# Sequence changes in a nanobody designed against a HigA family antidote protein

The target was the HigA family addiction module antidote protein from Alphaproteobacteria.

Target sequence: MSMAKPSRPGEMIKNMLDELEITVTAAAKALKVARQTLNNLLNNEGASISPEMALRLEVVLGSTAGNWLRMQANYDEFSIRKNAGKIQKGLKKIDSEAA

Starting nanobody, numbered sequentially along the chain: EVQLVESGGGLVQPGGSLRLSCAASGRTDSIRMMAWFRQAPGQEREFVAGIITKFGISLYADSVRGRFTNSRDNSKNTLYLQMNSLRAEDTAVYYCAALVKRGRINDNLLEAFAYWGQGTLVTVSS

In silico complex, binder last:
């Protein structure tokens, strides 16, 4: 049971690079992406990982592609819950017997 | 100031399993990553599997992903490598290694490992 804000994948990657003392340039080279692409992922809170990036991360930084994608999904859900009232307003459960 | 001792090597048939252990002692609180490397005769030492201790995240070489599983016990002093579906090409001396904070980043993570065990031999032979 957790009430805490889930980590954004870009933030987790940044923390891992800092812990291992790997530069953004070296990480981008290992991931075979442009440095600018990686830097955007690390620093832009709107940036998300793709399935392809998740597979690259699995090889280069570890975990599994699935775990990276689940981290992204958890973050997205937490973020959108702030707007649940507006988005869900007026929506109704489908009633199969409404005839 | 970190000592690493491997155990669990041996002779096994193809398709078999083996579990390696690496006991760490000394300044173990300084370890940032623990890893397994291996070296076959006439080959360079290669990365097999590792765990980033702060995050508990495992990494694997492509050649072992899905077959080998890295883990640590609750005390954080022992690293295990469960090796399943073993193949002849897995034959090597397996080394435990530890990365501790040294200040400077280089381009080759392998060169950052300061402490090494003596190795344990794994032979996969039909």
């Amino acid at each position: 049971m957790s009430m805490a804000k889930p980590s954004r994948p870009g933030e987790m990657i940044k923390n891992m690079l800092d812990e291992l003392e790997i530069t953004v340039t070296a990480a981008a080279k290992a991931l075979k992406v442009a440095r600018q692409t990686l830097n955007n992922l690390l620093n832009n809170e709107g940036a998300s990982i793709s399935p392809e990036m998740a597979l690259r991360l699995e090889v280069v930084l570890g975990s599994t592609a699935g775990n990276w994608l689940r981290m992204q999904a958890n973050y997205d859900e937490f973020s959108i819950r702030k707007n649940a009232g507006k988005i869900q307003k007026g929506l109704k459960k489908i009633d199969s017997e409404a005839a | 100031e970190v000592q690493l001792v491997e155990s669990g090597g041996g002779l096994v048939q193809p398709g078999g399993s083996l579990r390696l252990s690496c006991a760490a002692s000394g300044r173990t609180d300084s370890i940032r990553m623990m890893a397994w490397f291996r070296q076959a005769p006439g080959q360079e030492r290669e990365f097999v599997a590792g765990i980033i201790t702060k995050f508990g995240i495992s990494l694997y070489a492509d050649s072992v992903r899905g077959r080998f599983t890295n883990s640590r016990d609750n005390s954080k002093n022992t690293l295990y490598l469960q090796m399943n579906s073993l193949r002849a090409e897995d034959t090597a001396v397996y080394y435990c290694a530890a990365l501790v904070k040294r200040g400077r980043i280089n381009d080759n993570l392998l060169e950052a490992f300061a402490y090494w065990g003596q190795g344990t031999l794994v032979t996969v032979s039909s």

All structures and outcomes below were computational predictions, and none was measured in an assay.

(1) According to the prediction, the variant carrying Arg32→Tyr in CDR1 and Phe55→His in CDR2 bound the target less well than the starting design. The changes replaced a positive charge with an aromatic ring and a hydrophobic ring with a more polar one. Neither nanobody could be placed reliably on the target, so no contacts explained the loss. The starting design remained the current lead.

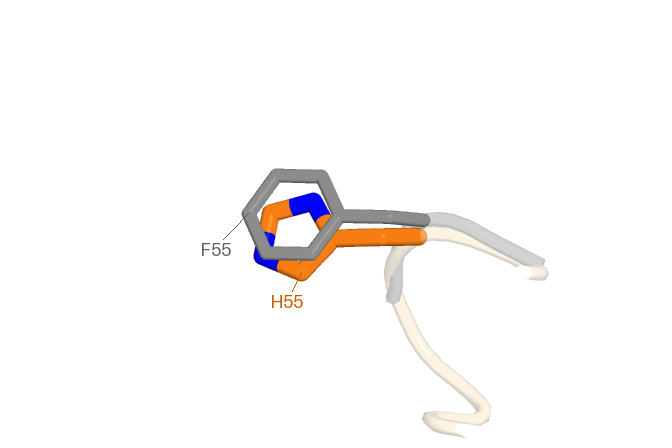
Binder Phe55→His, with the old binder laid onto the new pose, the old side chain in gray and the new in orange; target residues, blue in close-ups, are too distant to be drawn here. Only one of the repeated predictions is pictured each time, with dashes for its possible hydrogen bonds; only those that persist from model to model count as bonds in the text.

(2) Phe55→Leu and Ser58→Tyr, both in CDR2, were evaluated together and gave a predicted looser binder than the current lead. The pair removed an aromatic ring at one position and added one at another. The binding geometry was again uncertain, and both changes were dropped.

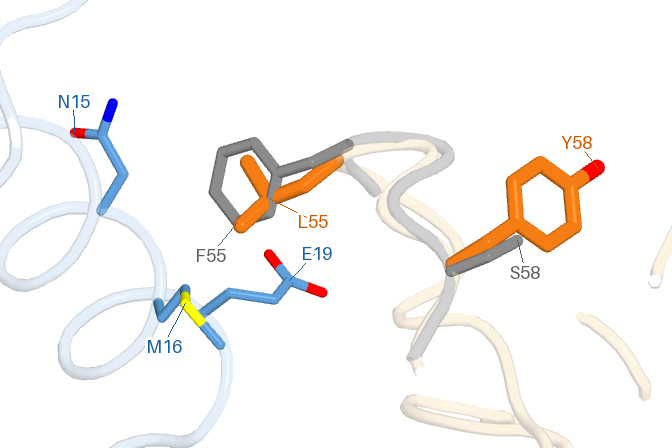
Binder Phe55→Leu and Ser58→Tyr with target Asn15, Met16 and Glu19, the old binder laid onto the new pose.

(3) If tested, Phe55→Tyr with Leu59→Asn was expected to come out behind the current lead. Both changes made CDR2 more polar, but without a dependable pose the loss could not be traced to any contact. Neither was kept.

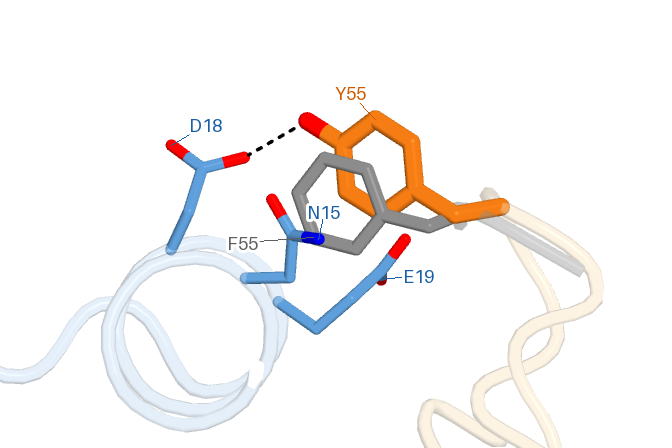
Binder Phe55→Tyr with target Asn15, Asp18 and Glu19, the old binder laid onto the new pose.

(4) Modeling suggested that, upon Leu99→Lys in CDR3, the binder gained a great deal of affinity. A credible pose emerged, although binder Lys99 itself made no consistent contact with the target. Exchanging a hydrophobic side chain for a flexible, charged one may have altered how CDR3 sat, but the contacts did not establish a cause. This variant became the current lead.

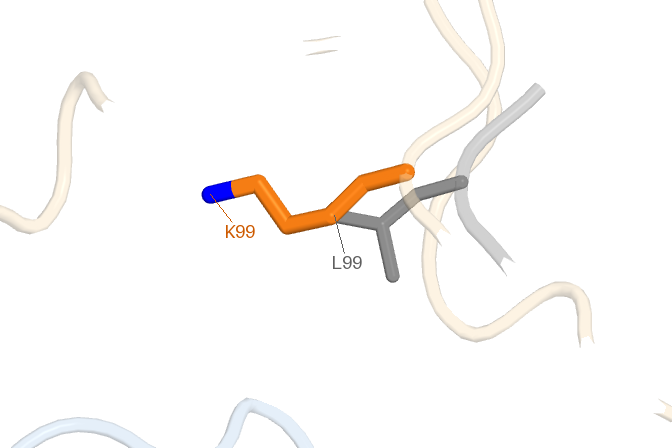
Binder Leu99→Lys, with no target residue near enough to be drawn.

(5) The modeled complex suggested that Ile105→Pro and Leu109→Phe, both in CDR3, tightened binding relative to the current lead. Binder Pro105 rested against target Thr23, as the isoleucine had. Binder Leu109 had only grazed target Ile22 and Val60, whereas Phe109 packed against both and also reached target Leu61. The larger ring plausibly covered this hydrophobic patch better, and proline may have stiffened the loop, but the round did not separate their contributions. Both changes joined Lys99 in the current lead.

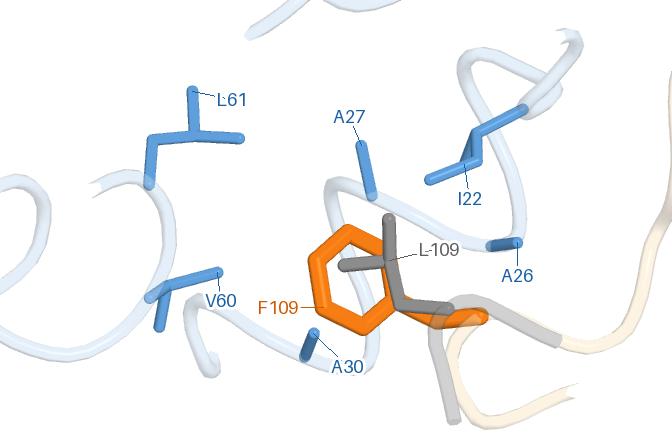
Binder Leu109→Phe with target Ile22, Ala26, Ala27, Ala30, Val60 and Leu61.

(6) When Phe109→Asp was put into the binder, predicted affinity fell sharply. The aspartate kept none of the ring's packing with target Ile22, Val60 and Leu61, and the pose shifted. Binder Arg32 and Lys54 stopped packing against target Glu19. Binder Arg102 exchanged its backbone hydrogen bond to target Glu21 for a salt bridge with target Asp18 and packing against Glu19 and Glu21. The cost of burying a carboxylate among nonpolar side chains was a likely cause, and Phe109 was retained.

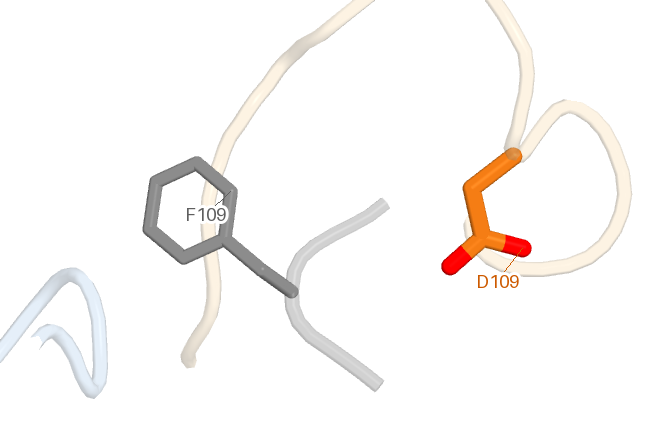
Binder Phe109→Asp, the old binder laid onto the new pose, with no target residue near enough to be drawn.

(7) According to the prediction, the Arg104→Tyr variant bound about as well as the current lead. Both residues at this CDR3 position only brushed target Glu21, suggesting that the positive charge contributed little. A salt bridge appeared between binder Arg65 and target Glu58 without evident benefit, and the change was not adopted.

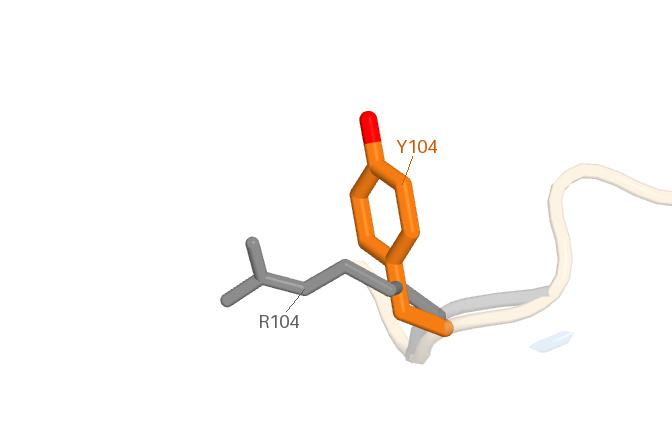
Binder Arg104→Tyr, with no target residue near enough to be drawn.

(8) Ile52→Phe in CDR2 and Asn106→Leu in CDR3 were evaluated together, and the result was a much looser predicted binder than the current lead. Binder Phe52 kept the isoleucine's contact with target Leu20 and added target Met16. Binder Leu106 preserved the backbone-to-backbone hydrogen bonds with target Glu21 and Thr23. The contacts therefore did not explain the loss; crowding by the ring or a role for asparagine in shaping the loop were both possible. The pair was discarded.

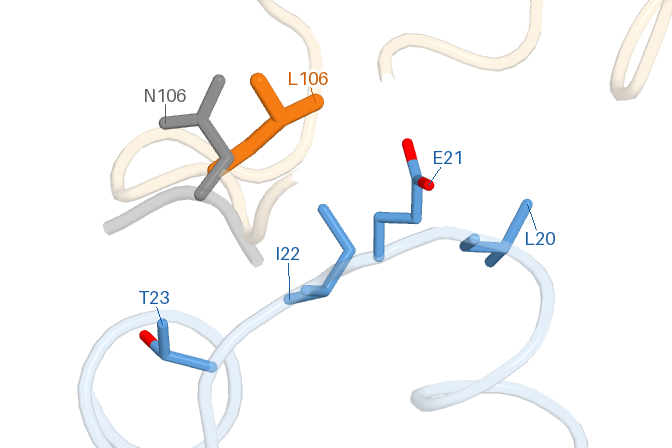
Binder Asn106→Leu with target Leu20, Glu21, Ile22 and Thr23.

(9) If tested alone, Arg32→Tyr was expected to fall far behind the current lead. In CDR1, binder Arg32 had lain against target Glu19 and formed a salt bridge with it, whereas the tyrosine variant could not be positioned with confidence. A neutral ring cannot replace an ion pair, so this charge probably helped to anchor the nanobody. Arg32 was retained.

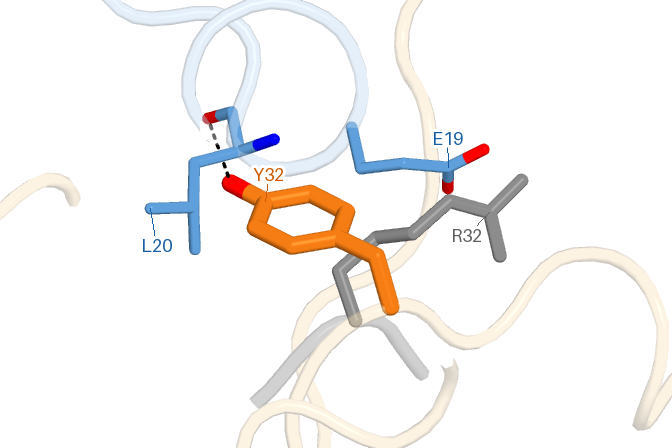
Binder Arg32→Tyr with target Glu19 and Leu20.

(10) Modeling suggested that, upon Asn108→Asp in CDR3, the binder roughly retained its affinity. The asparagine had no persistent target contact, and the similarly sized aspartate only skimmed target Ala26, consistent with a peripheral site that tolerated a charge. Binder Arg65 again paired with target Glu58. The current lead was unchanged.

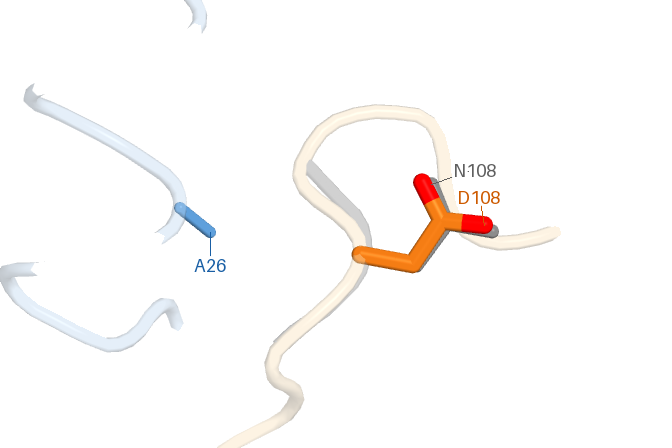
Binder Asn108→Asp with target Ala26.

(11) The modeled complex suggested that Lys99→Ile with Asn106→Val, both in CDR3, loosened binding. In the current lead, binder Lys99 lightly touched target Leu20 and Ile22, while Ile99 touched only Leu20. Binder Val106 kept the main-chain hydrogen bonds to target Glu21 and Thr23. Binder Arg102 even gained hydrogen bonds to the backbone of target Leu20 and Glu21, along with packing against Glu21. Contacts thus explained little, although the loss agreed with round 4 in favoring lysine over a hydrophobic residue at position 99. Neither change was isolated, and neither was kept.

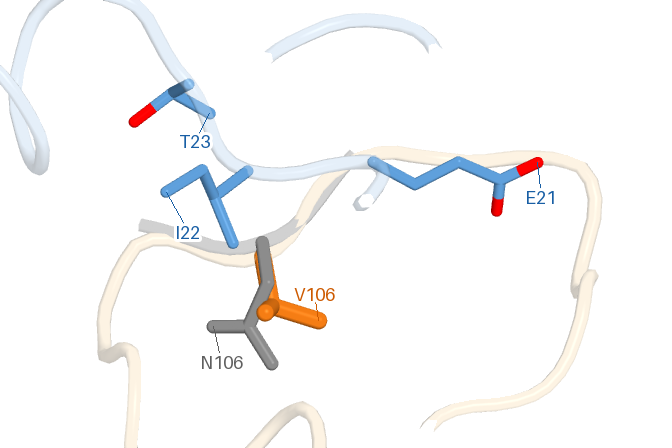
Binder Asn106→Val with target Glu21, Ile22 and Thr23.

(12) When Phe55→Met was put into CDR2, computed affinity dropped steeply. Binder Phe55 had packed against Met12, Asn15, Met16 and Glu19 along a target helix, and with methionine no reliable pose remained. Methionine is hydrophobic too, so the broad, rigid shape of the phenyl ring probably mattered. Histidine, leucine and tyrosine had also appeared here in poorer variants, though only in paired changes to the starting design. Phe55 stayed.

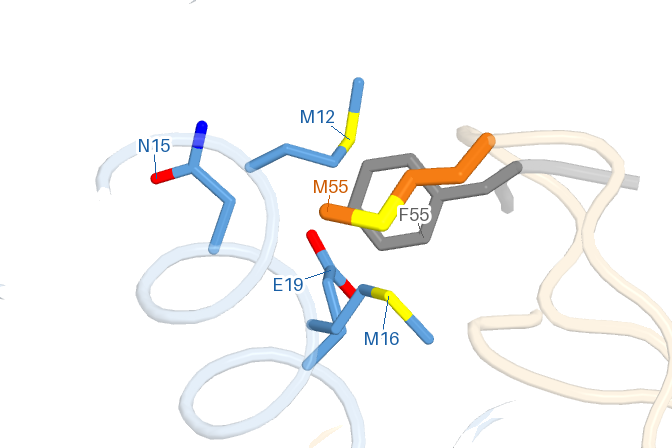
Binder Phe55→Met with target Met12, Asn15, Met16 and Glu19.

(13) According to the prediction, the Gly103→Asn variant bound much as the current lead did. This CDR3 residue hydrogen-bonded to target Glu21 through its backbone, and asparagine preserved that bond. The hydrogen bond from binder Asp107 to target Thr23 disappeared at no apparent cost. The change was not carried forward.

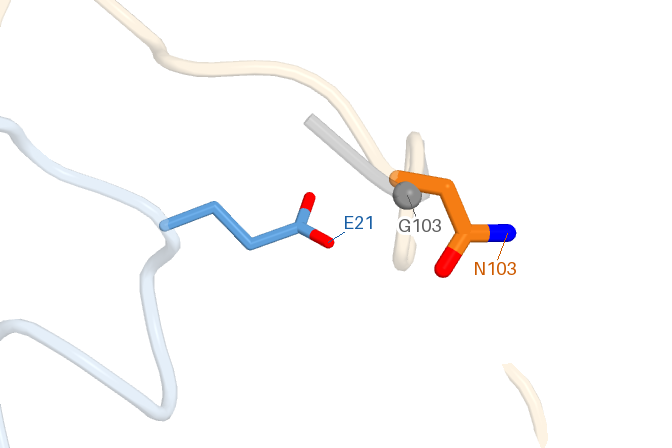
Binder Gly103→Asn with target Glu21.

(14) Evaluation of Leu59→Tyr in CDR2 with Asp107→Lys in CDR3 gave a far looser modeled binder than the current lead. Binder Leu59 had packed against target Leu61 and Gly62; tyrosine kept Gly62, lost Leu61 and hydrogen-bonded to the backbone of target Val59. The charge reversal at binder position 107 replaced a hydrogen bond to target Thr23 with a glancing contact at target Ala26. Binder Asn106 gained a hydrogen bond to the backbone of target Leu20. Because the Thr23 bond had seemed dispensable in round 13, lost hydrophobic packing or the new charge were likelier causes. Both changes were rejected.

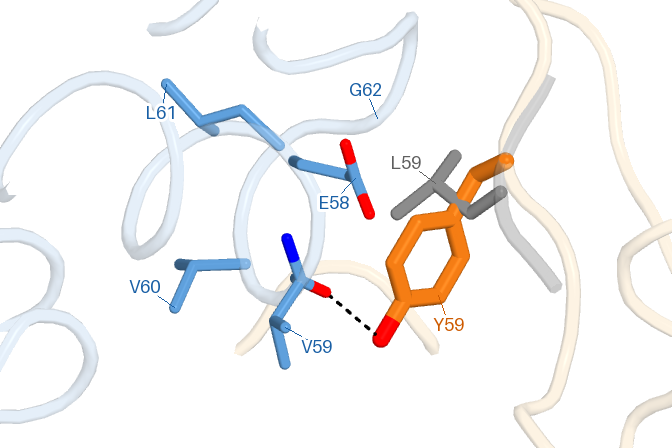
Binder Leu59→Tyr with target Glu58, Val59, Val60, Leu61 and Gly62.

(15) If tested, Arg104→Phe in CDR3 was expected to trail the current lead by a wide margin. The arginine's faint contact with target Glu21 vanished, which hardly accounted for so large an effect. Tyrosine had been tolerated in round 7, so neither aromatic bulk nor loss of charge sufficed as an explanation. The position may have needed a polar group, which arginine and tyrosine both provide. Arg104 was retained.

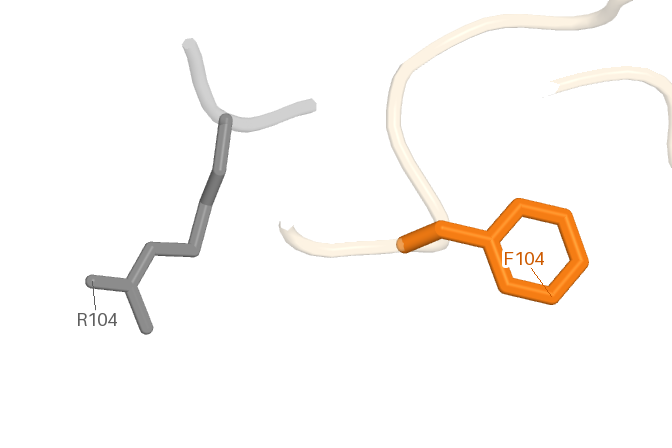
Binder Arg104→Phe, the old binder laid onto the new pose, with no target residue near enough to be drawn.

(16) Modeling suggested that, upon Leu59→Met in CDR2, the binder kept about the same affinity. Methionine lay against target Leu61 and Gly62 as leucine had, so either medium-sized hydrophobic side chain appeared to serve. The salt bridge from binder Arg65 to target Glu58 recurred, and the current lead stood.

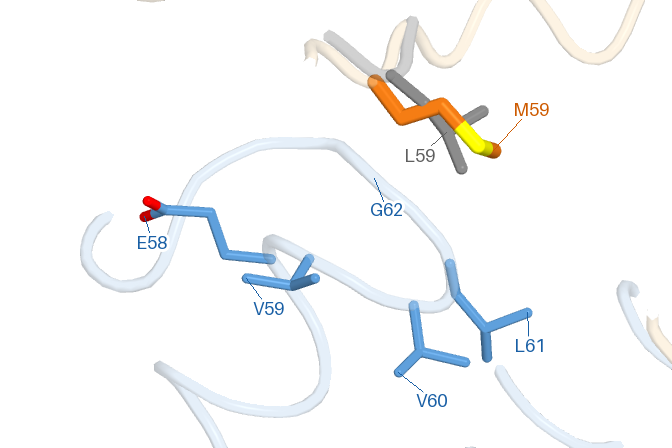
Binder Leu59→Met with target Glu58, Val59, Val60, Leu61 and Gly62.

(17) The modeled complex suggested that Thr53→Ile in CDR2 left binding essentially unchanged. Neither residue engaged the target consistently, so the added hydrophobic surface presumably found no partner. Binder Arg65 once more bridged to target Glu58, and the change was not kept.

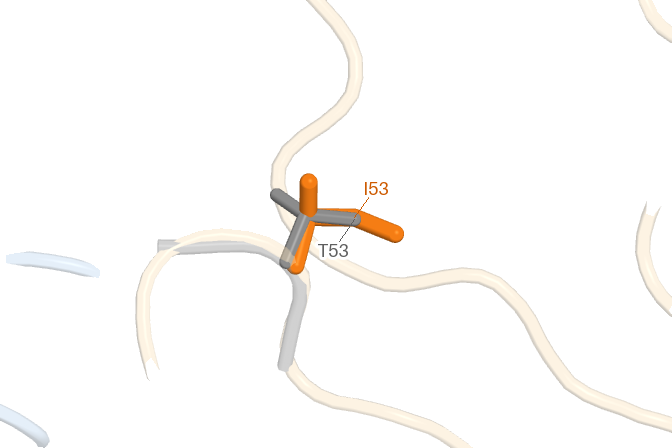
Binder Thr53→Ile, with no target residue near enough to be drawn.

(18) When Ile52→Leu in CDR2 and Gly103→Ala in CDR3 were put into the binder, predicted affinity fell far below that of the current lead. Binder Leu52 added target Met16 to the existing Leu20 contact, while Ala103 lost the backbone hydrogen bond to target Glu21. Binder Leu59 also ceased packing against target Gly62. Target Glu19 gained a salt bridge with binder Lys54 and a hydrogen bond from binder Arg32 to its backbone, but these did not compensate. Since asparagine had been tolerated at position 103, added bulk there was an unlikely sole cause, although either change could have been responsible. Both were dropped.

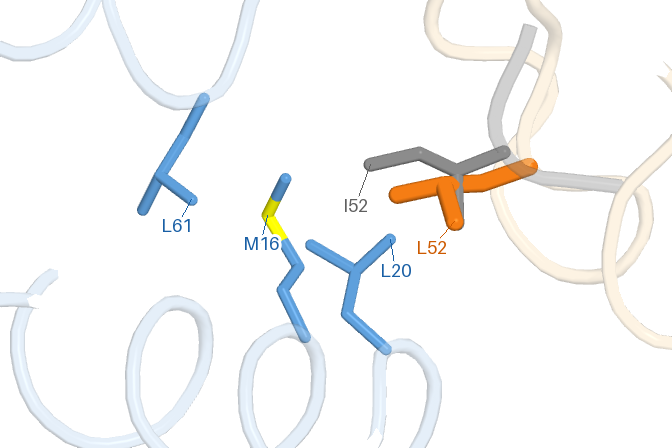
Binder Ile52→Leu with target Met16, Leu20 and Leu61.

The best design was that of round 5, carrying Leu99→Lys, Ile105→Pro and Leu109→Phe. It was predicted to bind far better than the starting nanobody, and its interface was modeled with moderate confidence.

Final sequence: EVQLVESGGGLVQPGGSLRLSCAASGRTDSIRMMAWFRQAPGQEREFVAGIITKFGISLYADSVRGRFTNSRDNSKNTLYLQMNSLRAEDTAVYYCAAKVKRGRPNDNFLEAFAYWGQGTLVTVSS

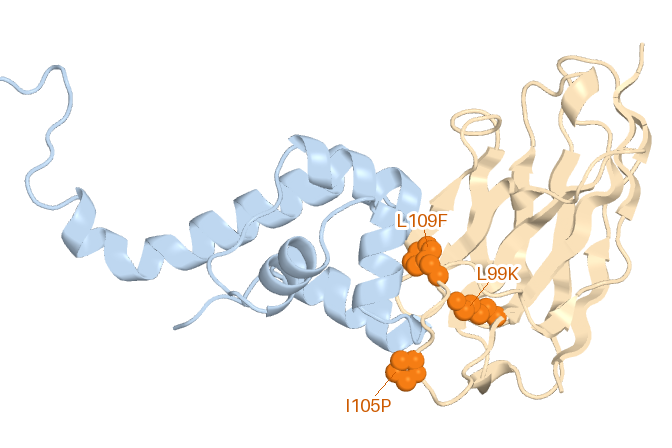
The whole final complex, with the target in pale blue, the binder in pale orange and the side chains that differ from the start as orange spheres.

Overall, the predictions favored a binder that covered the target's hydrophobic surfaces with well-matched side chains. Binder Phe55 lay along the target helix from Met12 to Glu19, and binder Phe109 covered target Ile22, Val60 and Leu61. Binder Met33 and Ile52 met target Leu20, and binder Ile57 met target Met16, Gly62 and Ser63. Either leucine or methionine at binder position 59 suited target Leu61 and Gly62.

The favored polar contacts were a salt bridge from binder Arg32 to target Glu19, against which binder Lys54 also packed, and several backbone hydrogen bonds. These linked binder Arg102 and Gly103 to target Glu21, binder Asn106 to target Glu21 and Thr23, and binder Ser58 to target Ser63. Binder Pro105 and Asp107 also contacted target Thr23. Despite making little direct contact, lysine was preferred at binder position 99, as was a side chain with a polar group at 104.

The predictions disfavored aspartate at binder position 109, tyrosine at 32, methionine at 55 and phenylalanine at 104. Replacing binder Ile52 or Asn106 also looked risky, though the evidence came only from paired changes. Additional hydrogen bonds or salt bridges did not by themselves signal better predicted binding, which appeared to depend more on keeping the two phenylalanines, Arg32 and Lys99 in place.